# Substitutions in a minibinder against a Chlamydiota HEAT repeat protein

Target, from a Chlamydiota HEAT repeat domain-containing protein: MPNRVSLLIDILLDKTAREDERHDAAMDIGEFNDDRALNALVRLASDPNEDNIVLDVCGESIAEILVKRNELKKDILEKLDPIAKRTADAFIKEQRPDWQY

Starting minibinder, 81 residues: MSLAEVKEENAREYGPEMQERVLRRAARRARRQYLPEIGTLTREEFVDKAASGYLDPQLRAQARRFLAEEYELAREELAAQ

Backbone model:
Amino acid sequence: MPNRVSLLIDILLDKTAREDERHDAAMDIGEFNDDRALNALVRLASDPNEDNIVLDVCGESIAEILVKRNELKKDILEKLDPIAKRTADAFIKEQRPDWQY
Amino acid sequence: MSLAEVKEENAREYGPEMQERVLRRAARRARRQYLPEIGTLTREEFVDKAASGYLDPQLRAQARRFLAEEYELAREELAAQ
Repeated sequence: MPNRVSLLIDILLDKTAREDERHDAAMDIGEFNDDRALNALVRLASDPNEDNIVLDVCGESIAEILVKRNELKKDILEKLDPIAKRTADAFIKEQRPDWQY
Repeated sequence: MSLAEVKEENAREYGPEMQERVLRRAARRARRQYLPEIGTLTREEFVDKAASGYLDPQLRAQARRFLAEEYELAREELAAQ
């Protein structure tokens, strides 16, 4: 199969792509426990000038990957724009209430 | 703030078209999160579980509809395997 993570990263980082395609890429990439995916998500989710829906979806996908890794990464969460962090925190609280951070 | 409250806030901020997209994406993610146990859940159990945090009745009803669709898609995929 084609390298789907690379394709999703390309769409996600392309500011000229249609916004609905970028939103869907941000969501779909969260399925993959992949360092490149996580790095791309954190890069966008740390940019206060980024679109609010992109920030929201990226934050959720970051949290999904951290839960999938069974690895709470507070340093990553602290880098995020408040919009992204709010969603990431909410996702983690729902999926891993035992992490009580 | 709960995940549902975040999704409600985002849905309210945007017009009806974007509201639908937000809720459809949330339903697809919920399916992904519950997939390991979805075969042991009825449609109503999955929908109740995934929609429990929505406070606005209108948004909850819309979310429940999309969740039901995702459940049926998941069951069709399991049946095809």

The target's site is helical and largely acidic, with Asp24, Asp28, Asp56, Glu60 and Glu64 set among hydrophobic Met27, Ile53 and Phe91 and basic Arg86. All structures and binding effects here are computed, not measured.

Each variant is built on and compared with the incumbent, the best design so far. Its substitutions carry forward only if predicted binding improves.

## R25K

Problem: What happens when lysine replaces this helix 2 arginine?

Solution: Predicted binding is greatly reduced. Lysine keeps the salt bridge to target Asp24 and contact with His23, but loses Met27 and Val57. Charge alone seems insufficient, and arginine's longer, flatter side chain probably supplies useful packing.

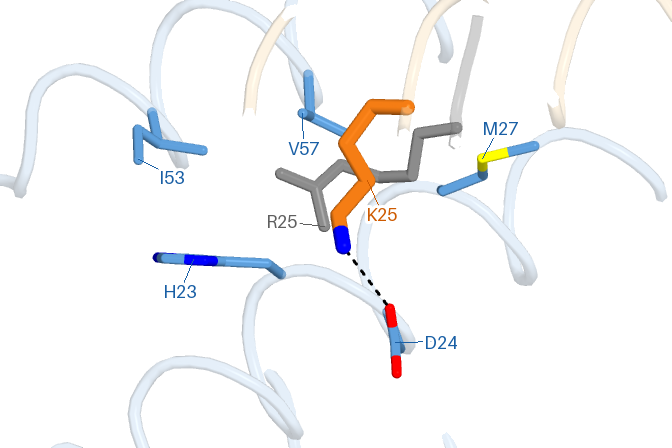
R25K near target His23, Asp24, Met27 and Val57, with the old side chain gray, the new orange and target residues blue. Throughout, dashed lines are the polar contacts of just the one model drawn; the description keeps to bonds found in a majority of the models.

## K7L

Problem: How does leucine fare at position 7 in helix 1?

Solution: It is predicted to bind worse. The binder's Lys7 pairs with target Asp56 and Glu60, whereas leucine only grazes Glu60. A hydrocarbon side chain presumably offers these carboxylates little.

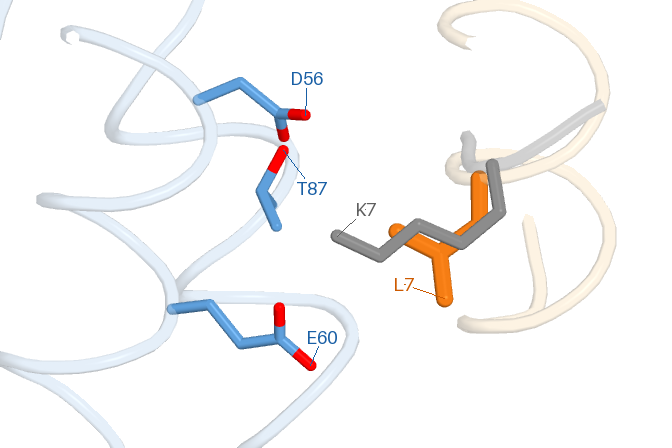
K7L beside target Asp56, Glu60 and Thr87.

## M1A, V6A, Y14Q, R32L

Problem: What follows from making these side chains smaller?

Solution: The modelled interaction gets much weaker. R32L gives up a salt bridge to target Glu64 and a hydrogen bond to the Met27 backbone, and Y14Q loses packing against target Ile53. Either may matter more than the alanines, which change their own contacts little.

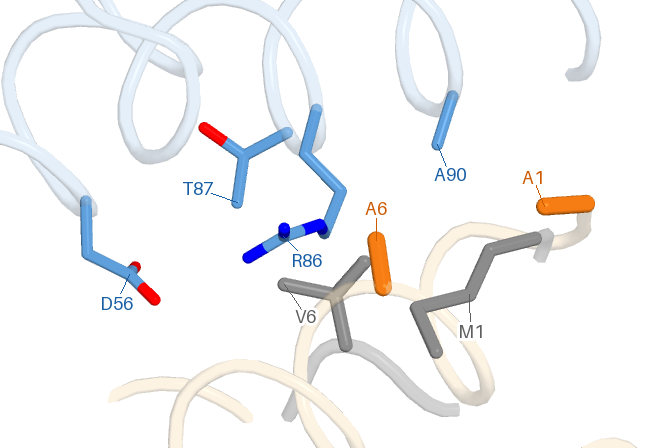
V6A and M1A with target Arg86, Thr87 and Ala90.

## L3F, Y14F, Q33K

Problem: What do two phenylalanines and a lysine do?

Solution: They are expected to reduce affinity sharply. Both rings broaden their packing, but Q33K loses the hydrogen bond to target Glu64 and contact with Phe91. The binder's Arg29 also leaves that phenylalanine. These losses may outweigh the gains, though no substitution is isolated.

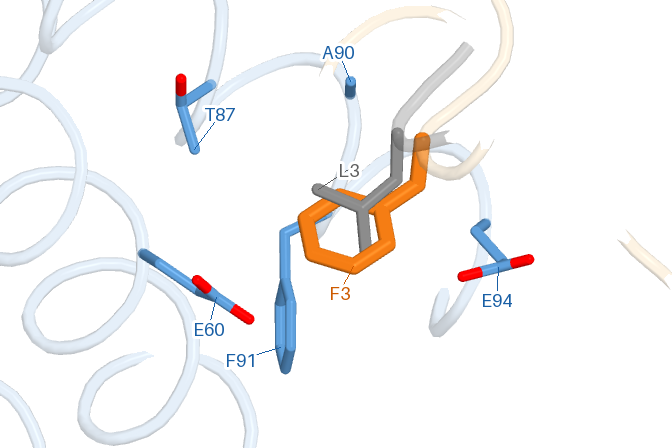
L3F among target Glu60, Ala90, Phe91 and Glu94.

## L55K

Problem: Does putting a charge in this binder loop matter?

Solution: Predicted binding is improved, and L55K joins the incumbent. Neither residue touches the target consistently, so contacts do not explain the gain. Long-range attraction to the acidic target is one possibility.

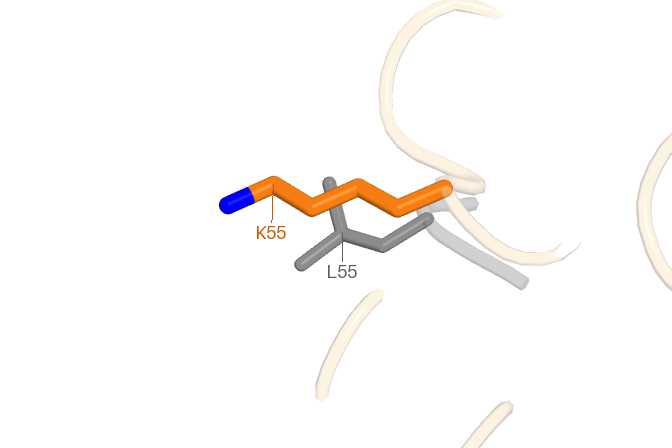
L55K, with no target residue near enough to draw.

## K7Y

Problem: How does tyrosine compare with lysine at position 7?

Solution: It is predicted to be strongly deleterious here. A salt bridge to target Glu60 becomes a hydrogen bond with packing, while the binder's Arg29 and Arg32 lose hydrogen bonds to the target backbone. The cost may therefore extend beyond the lost charge.

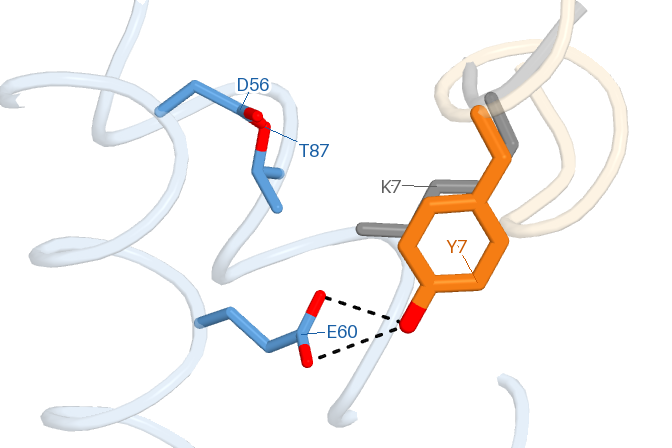
K7Y next to target Asp56, Glu60 and Thr87.

## M1I, K7R, R29S

Problem: What if one arginine is added and another removed, alongside M1I?

Solution: The variant is predicted to bind far worse. Positions 1 and 7 keep their contacts, making R29S the likeliest cause. Arginine there pairs with target Glu60 and Glu64 and lies against Met27 and Phe91; the short serine manages only a hydrogen bond to Glu60.

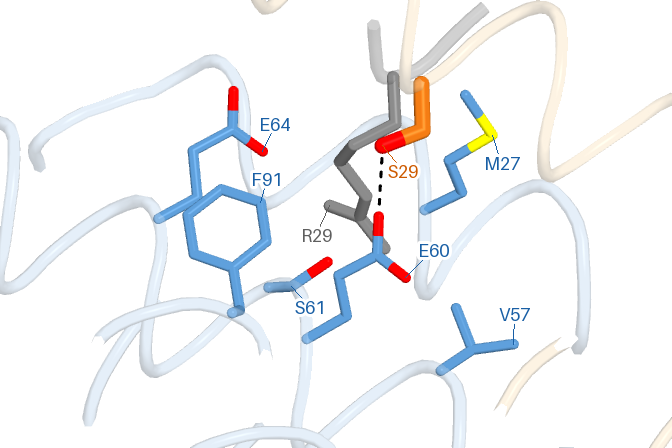
R29S with target Met27, Glu60, Glu64 and Phe91.

## V6R, R21N, R29T, R32Y

Problem: What happens when helix 1 gains an arginine and helix 2 trades away three?

Solution: Predicted binding is severely reduced. The binder cannot be placed reliably, so its new contacts are unknown. Removing its Arg29 and Arg32, both partners of target Glu64, plausibly contributes.

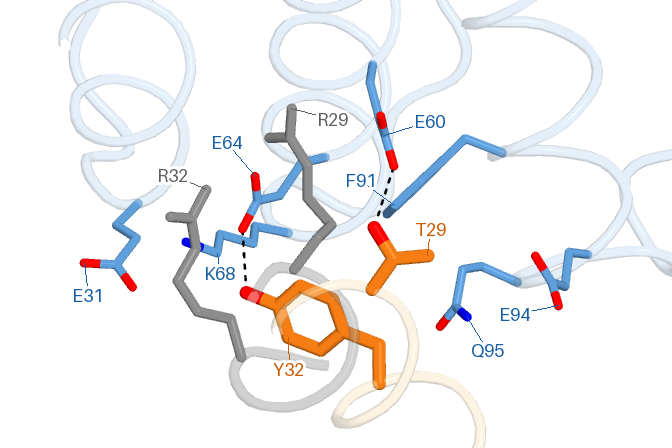
R29T and R32Y with target Glu31, Glu60, Glu64 and Phe91.

## E9M, Y14F, R21L, G39A

Problem: How does this more hydrophobic set fare?

Solution: It is expected to enhance affinity, and all four substitutions carry forward. The binder's Phe14 extends its packing from target Asn52 and Ile53 to Asp56 and Ile83. Binder Met9 rests against target Arg86, whose salt bridge passes from binder Glu9 to Glu13. Positions 21 and 39 make little or no contact. Extra packing with the charge pairing preserved may explain the gain, but credit belongs to the set.

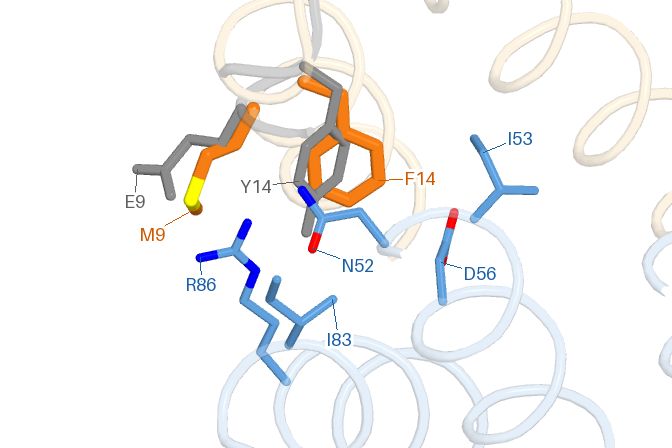
Y14F and E9M near target Ile53, Asp56, Ile83 and Arg86, with the old binder overlaid on the new pose.

## L3K, K7R, E13D, Q33M

Problem: What comes of two charge-preserving swaps combined with L3K and Q33M?

Solution: The modelled interaction gets far weaker. L3K adds a salt bridge to target Glu94, but K7R loses the one to Asp56 and the shorter E13D side chain scarcely reaches Arg86. Q33M drops the hydrogen bond to target Glu64. Polar geometry appears to matter as well as charge.

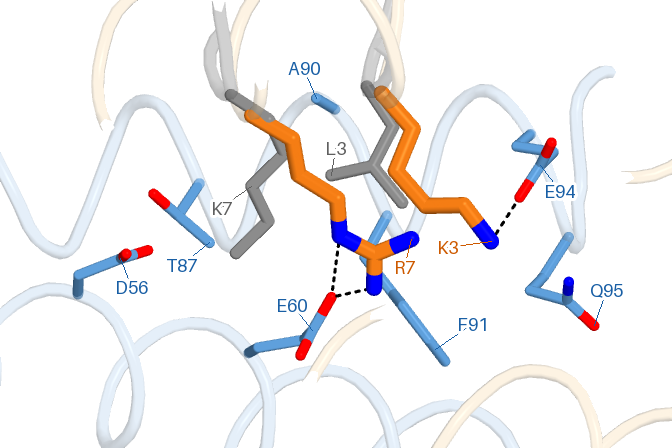
L3K and K7R with target Asp56, Glu60, Phe91 and Glu94.

## M18Q

Problem: What does an amide do at position 18 in helix 2?

Solution: It is predicted to be about neutral, so the incumbent keeps methionine. Both side chains lie against target Ile53. Glutamine adds a hydrogen bond to target Asp51, which may only repay the cost of shedding water.

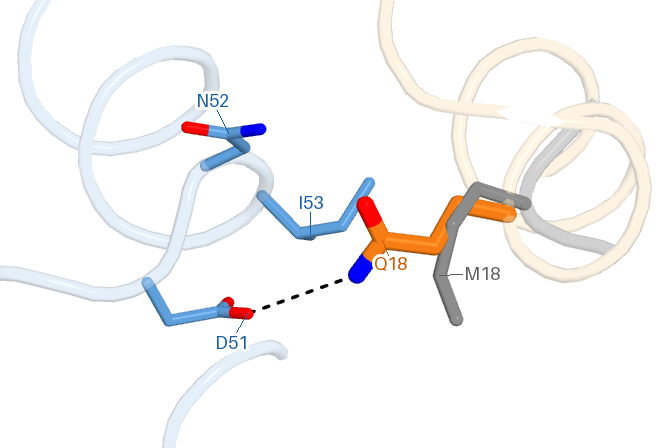
M18Q beside target Asp51, Asn52 and Ile53.

## E13W

Problem: How does a large ring compare with this helix 1 glutamate?

Solution: It is expected to reduce affinity greatly. Tryptophan gives up the salt bridge to target Arg86 and contacts Ile83, which the binder's Phe14 then leaves. It apparently sacrifices a charge pair just to take over a neighbour's packing.

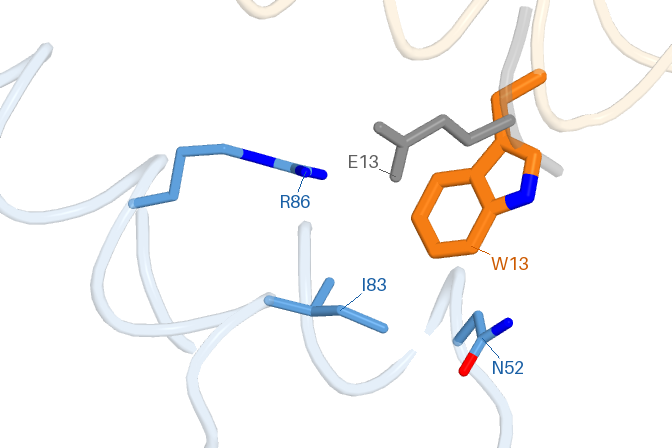
E13W near target Asn52, Ile83 and Arg86.

## K7Y, Q33N, A74G

Problem: What does K7Y do on this incumbent, together with Q33N and A74G?

Solution: The combination is predicted to be beneficial and becomes the incumbent. Binder Tyr7 trades salt bridges for packing and hydrogen bonding with target Glu60, and Q33N loses the hydrogen bond to target Glu64. Position 74, in helix 4, makes no lasting contact. Meanwhile, binder Leu21 settles against target Asp20, His23 and Ile53. Since K7Y alone is predicted to be deleterious on an earlier incumbent, context seems decisive, though the contacts do not fully explain why.

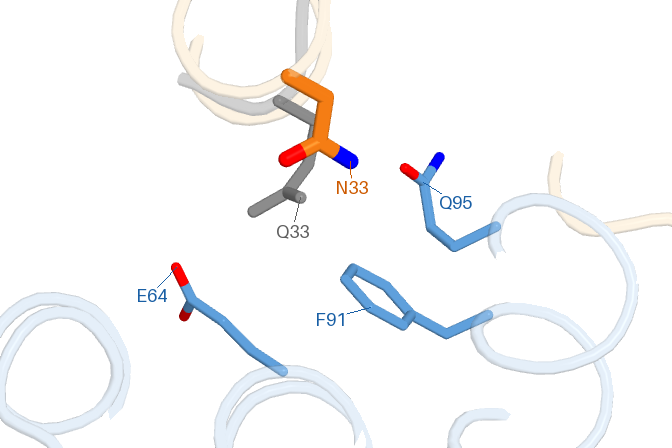
Q33N with target Glu64, Phe91 and Gln95.

## F14K, M18N, R29M

Problem: What if positions 14 and 18 turn polar and 29 turns nonpolar?

Solution: Predicted binding is reduced. F14K finds target Glu19, but both it and M18N give up packing on Ile53. R29M still touches target Met27 and Glu60, yet cannot form salt bridges. Both kinds of loss probably count.

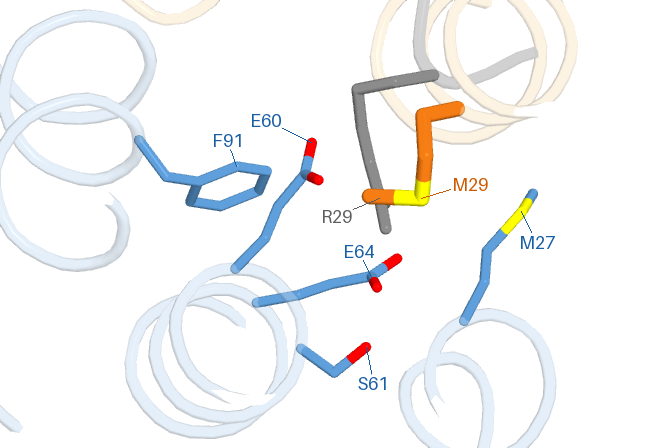
R29M among target Met27, Glu60, Glu64 and Phe91.

## M9L, E13N, R28E

Problem: How does a charge reversal in helix 2 fare alongside M9L and E13N?

Solution: The variant is predicted to bind worse. R28E replaces the partner of target Asp24 and Asp28 with a like charge. E13N lets go of target Arg86, while M9L keeps its contact there. The missing salt bridges are the likely cause.

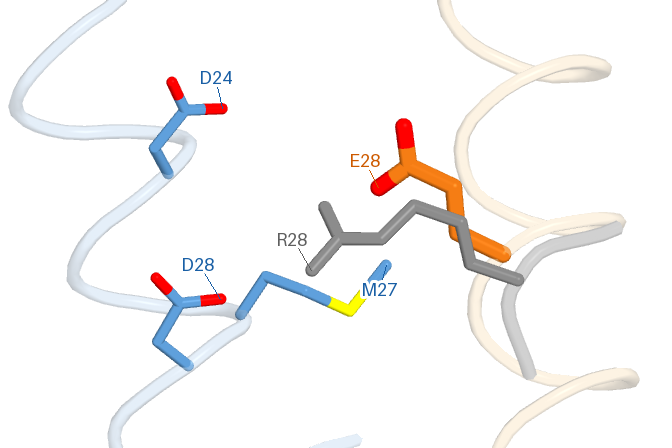
R28E beside target Asp24, Met27 and Asp28.

## V6K, M9I, F14M, R28G

Problem: What results from reworking helix 1 and putting glycine in helix 2?

Solution: The modelled interaction gets much weaker. V6K pairs with target Asp56 and Glu60, but M9I leaves Arg86, F14M retains only Ile53, and R28G abandons Asp24 and Asp28. Glycine may also loosen the binder's helix.

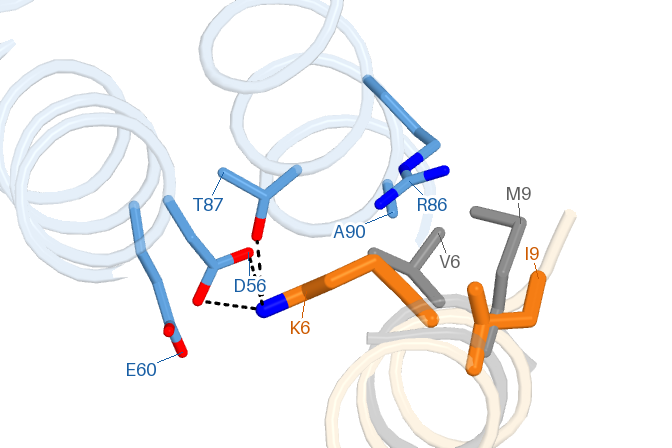
V6K and M9I with target Asp56, Glu60, Arg86 and Thr87.

## V6F, M9Q, L21M, Y34L

Problem: What happens when position 6 gains a ring and 34 loses one, with M9Q and L21M?

Solution: The set is predicted to be highly deleterious. V6F and M9Q both lose contact with target Arg86, and Y34L removes hydrogen bonds to Glu94 and Gln95. L21M keeps the same partners and seems least responsible.

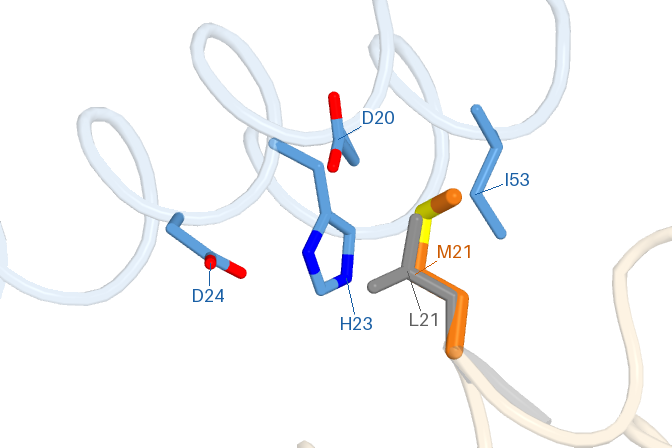
L21M near target Asp20, His23 and Ile53.

## F14H, L21S, N33H

Problem: What is the effect of two histidines and a serine?

Solution: They are expected to reduce affinity substantially. N33H gains a hydrogen bond to target Glu64, but F14H loses Asn52 and Asp56, and L21S withdraws from the interface. Thinner hydrophobic cover around target Ile53 may be the cost.

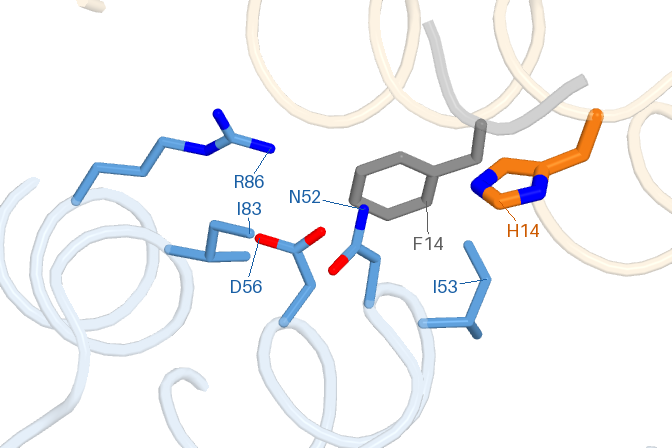
F14H with target Asn52, Ile53 and Asp56.

## V6T, M9L, L21E, R25L

Problem: How does a less positive helix 2 fare, together with V6T and M9L?

Solution: Predicted binding is reduced. R25L loses salt bridges to target Asp56 and Glu60, and L21E hydrogen-bonds to His23 but brings negative charge near Asp24. V6T loses target Thr87 and Ala90, while M9L keeps Arg86. Poorer charge matching probably contributes.

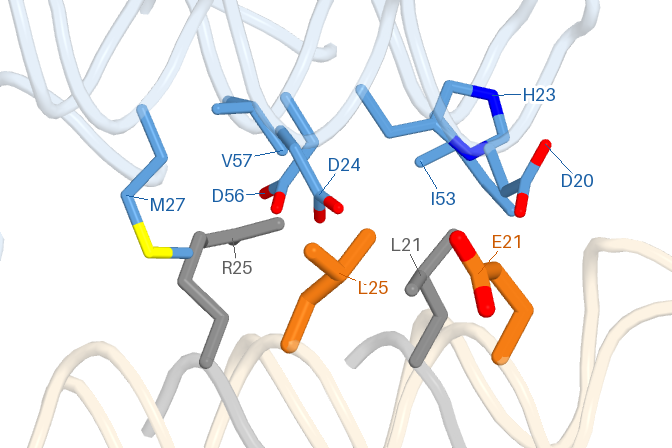
R25L and L21E with target His23, Asp24, Met27 and Asp56.

## The final design

The best design carries K7Y, E9M, Y14F, R21L, Q33N, G39A, L55K and A74G. It is predicted to bind far better than the start, with a confidently modelled interface.

Final sequence: MSLAEVYEMNAREFGPEMQELVLRRAARRARRNYLPEIATLTREEFVDKAASGYKDPQLRAQARRFLAEEYELGREELAAQ

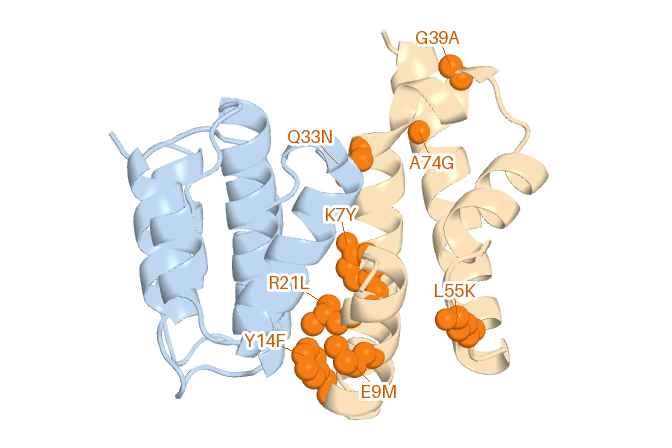
The final complex, with the target pale blue, the binder pale orange and side chains that differ from the start as orange spheres.

## What this target wants

The predictions favor arginines at binder positions 25, 28, 29 and 32, where they pair with the target's acids and pack around its Met27. At position 25, even lysine falls well short.

They also favor hydrophobic packing around that charged core: binder Leu3 against target Phe91, binder Val6 and Met9 against target Arg86, and binder Phe14, Met18 and Leu21 around target Ile53. Position 18 accepts glutamine too. Polar support comes from binder Asn10 and Glu13 at target Arg86, and binder Tyr34 at target Glu94 and Gln95. Position 7 suits a polar partner for target Glu60, either lysine or, in the final context, tyrosine.

The predictions disfavor replacing the core arginines, breaking the pairing of binder Glu13 with target Arg86, placing acids near target Asp24, and making positions 14 and 21 polar. Much of this evidence comes from grouped substitutions, so each preference may depend on the surrounding sequence.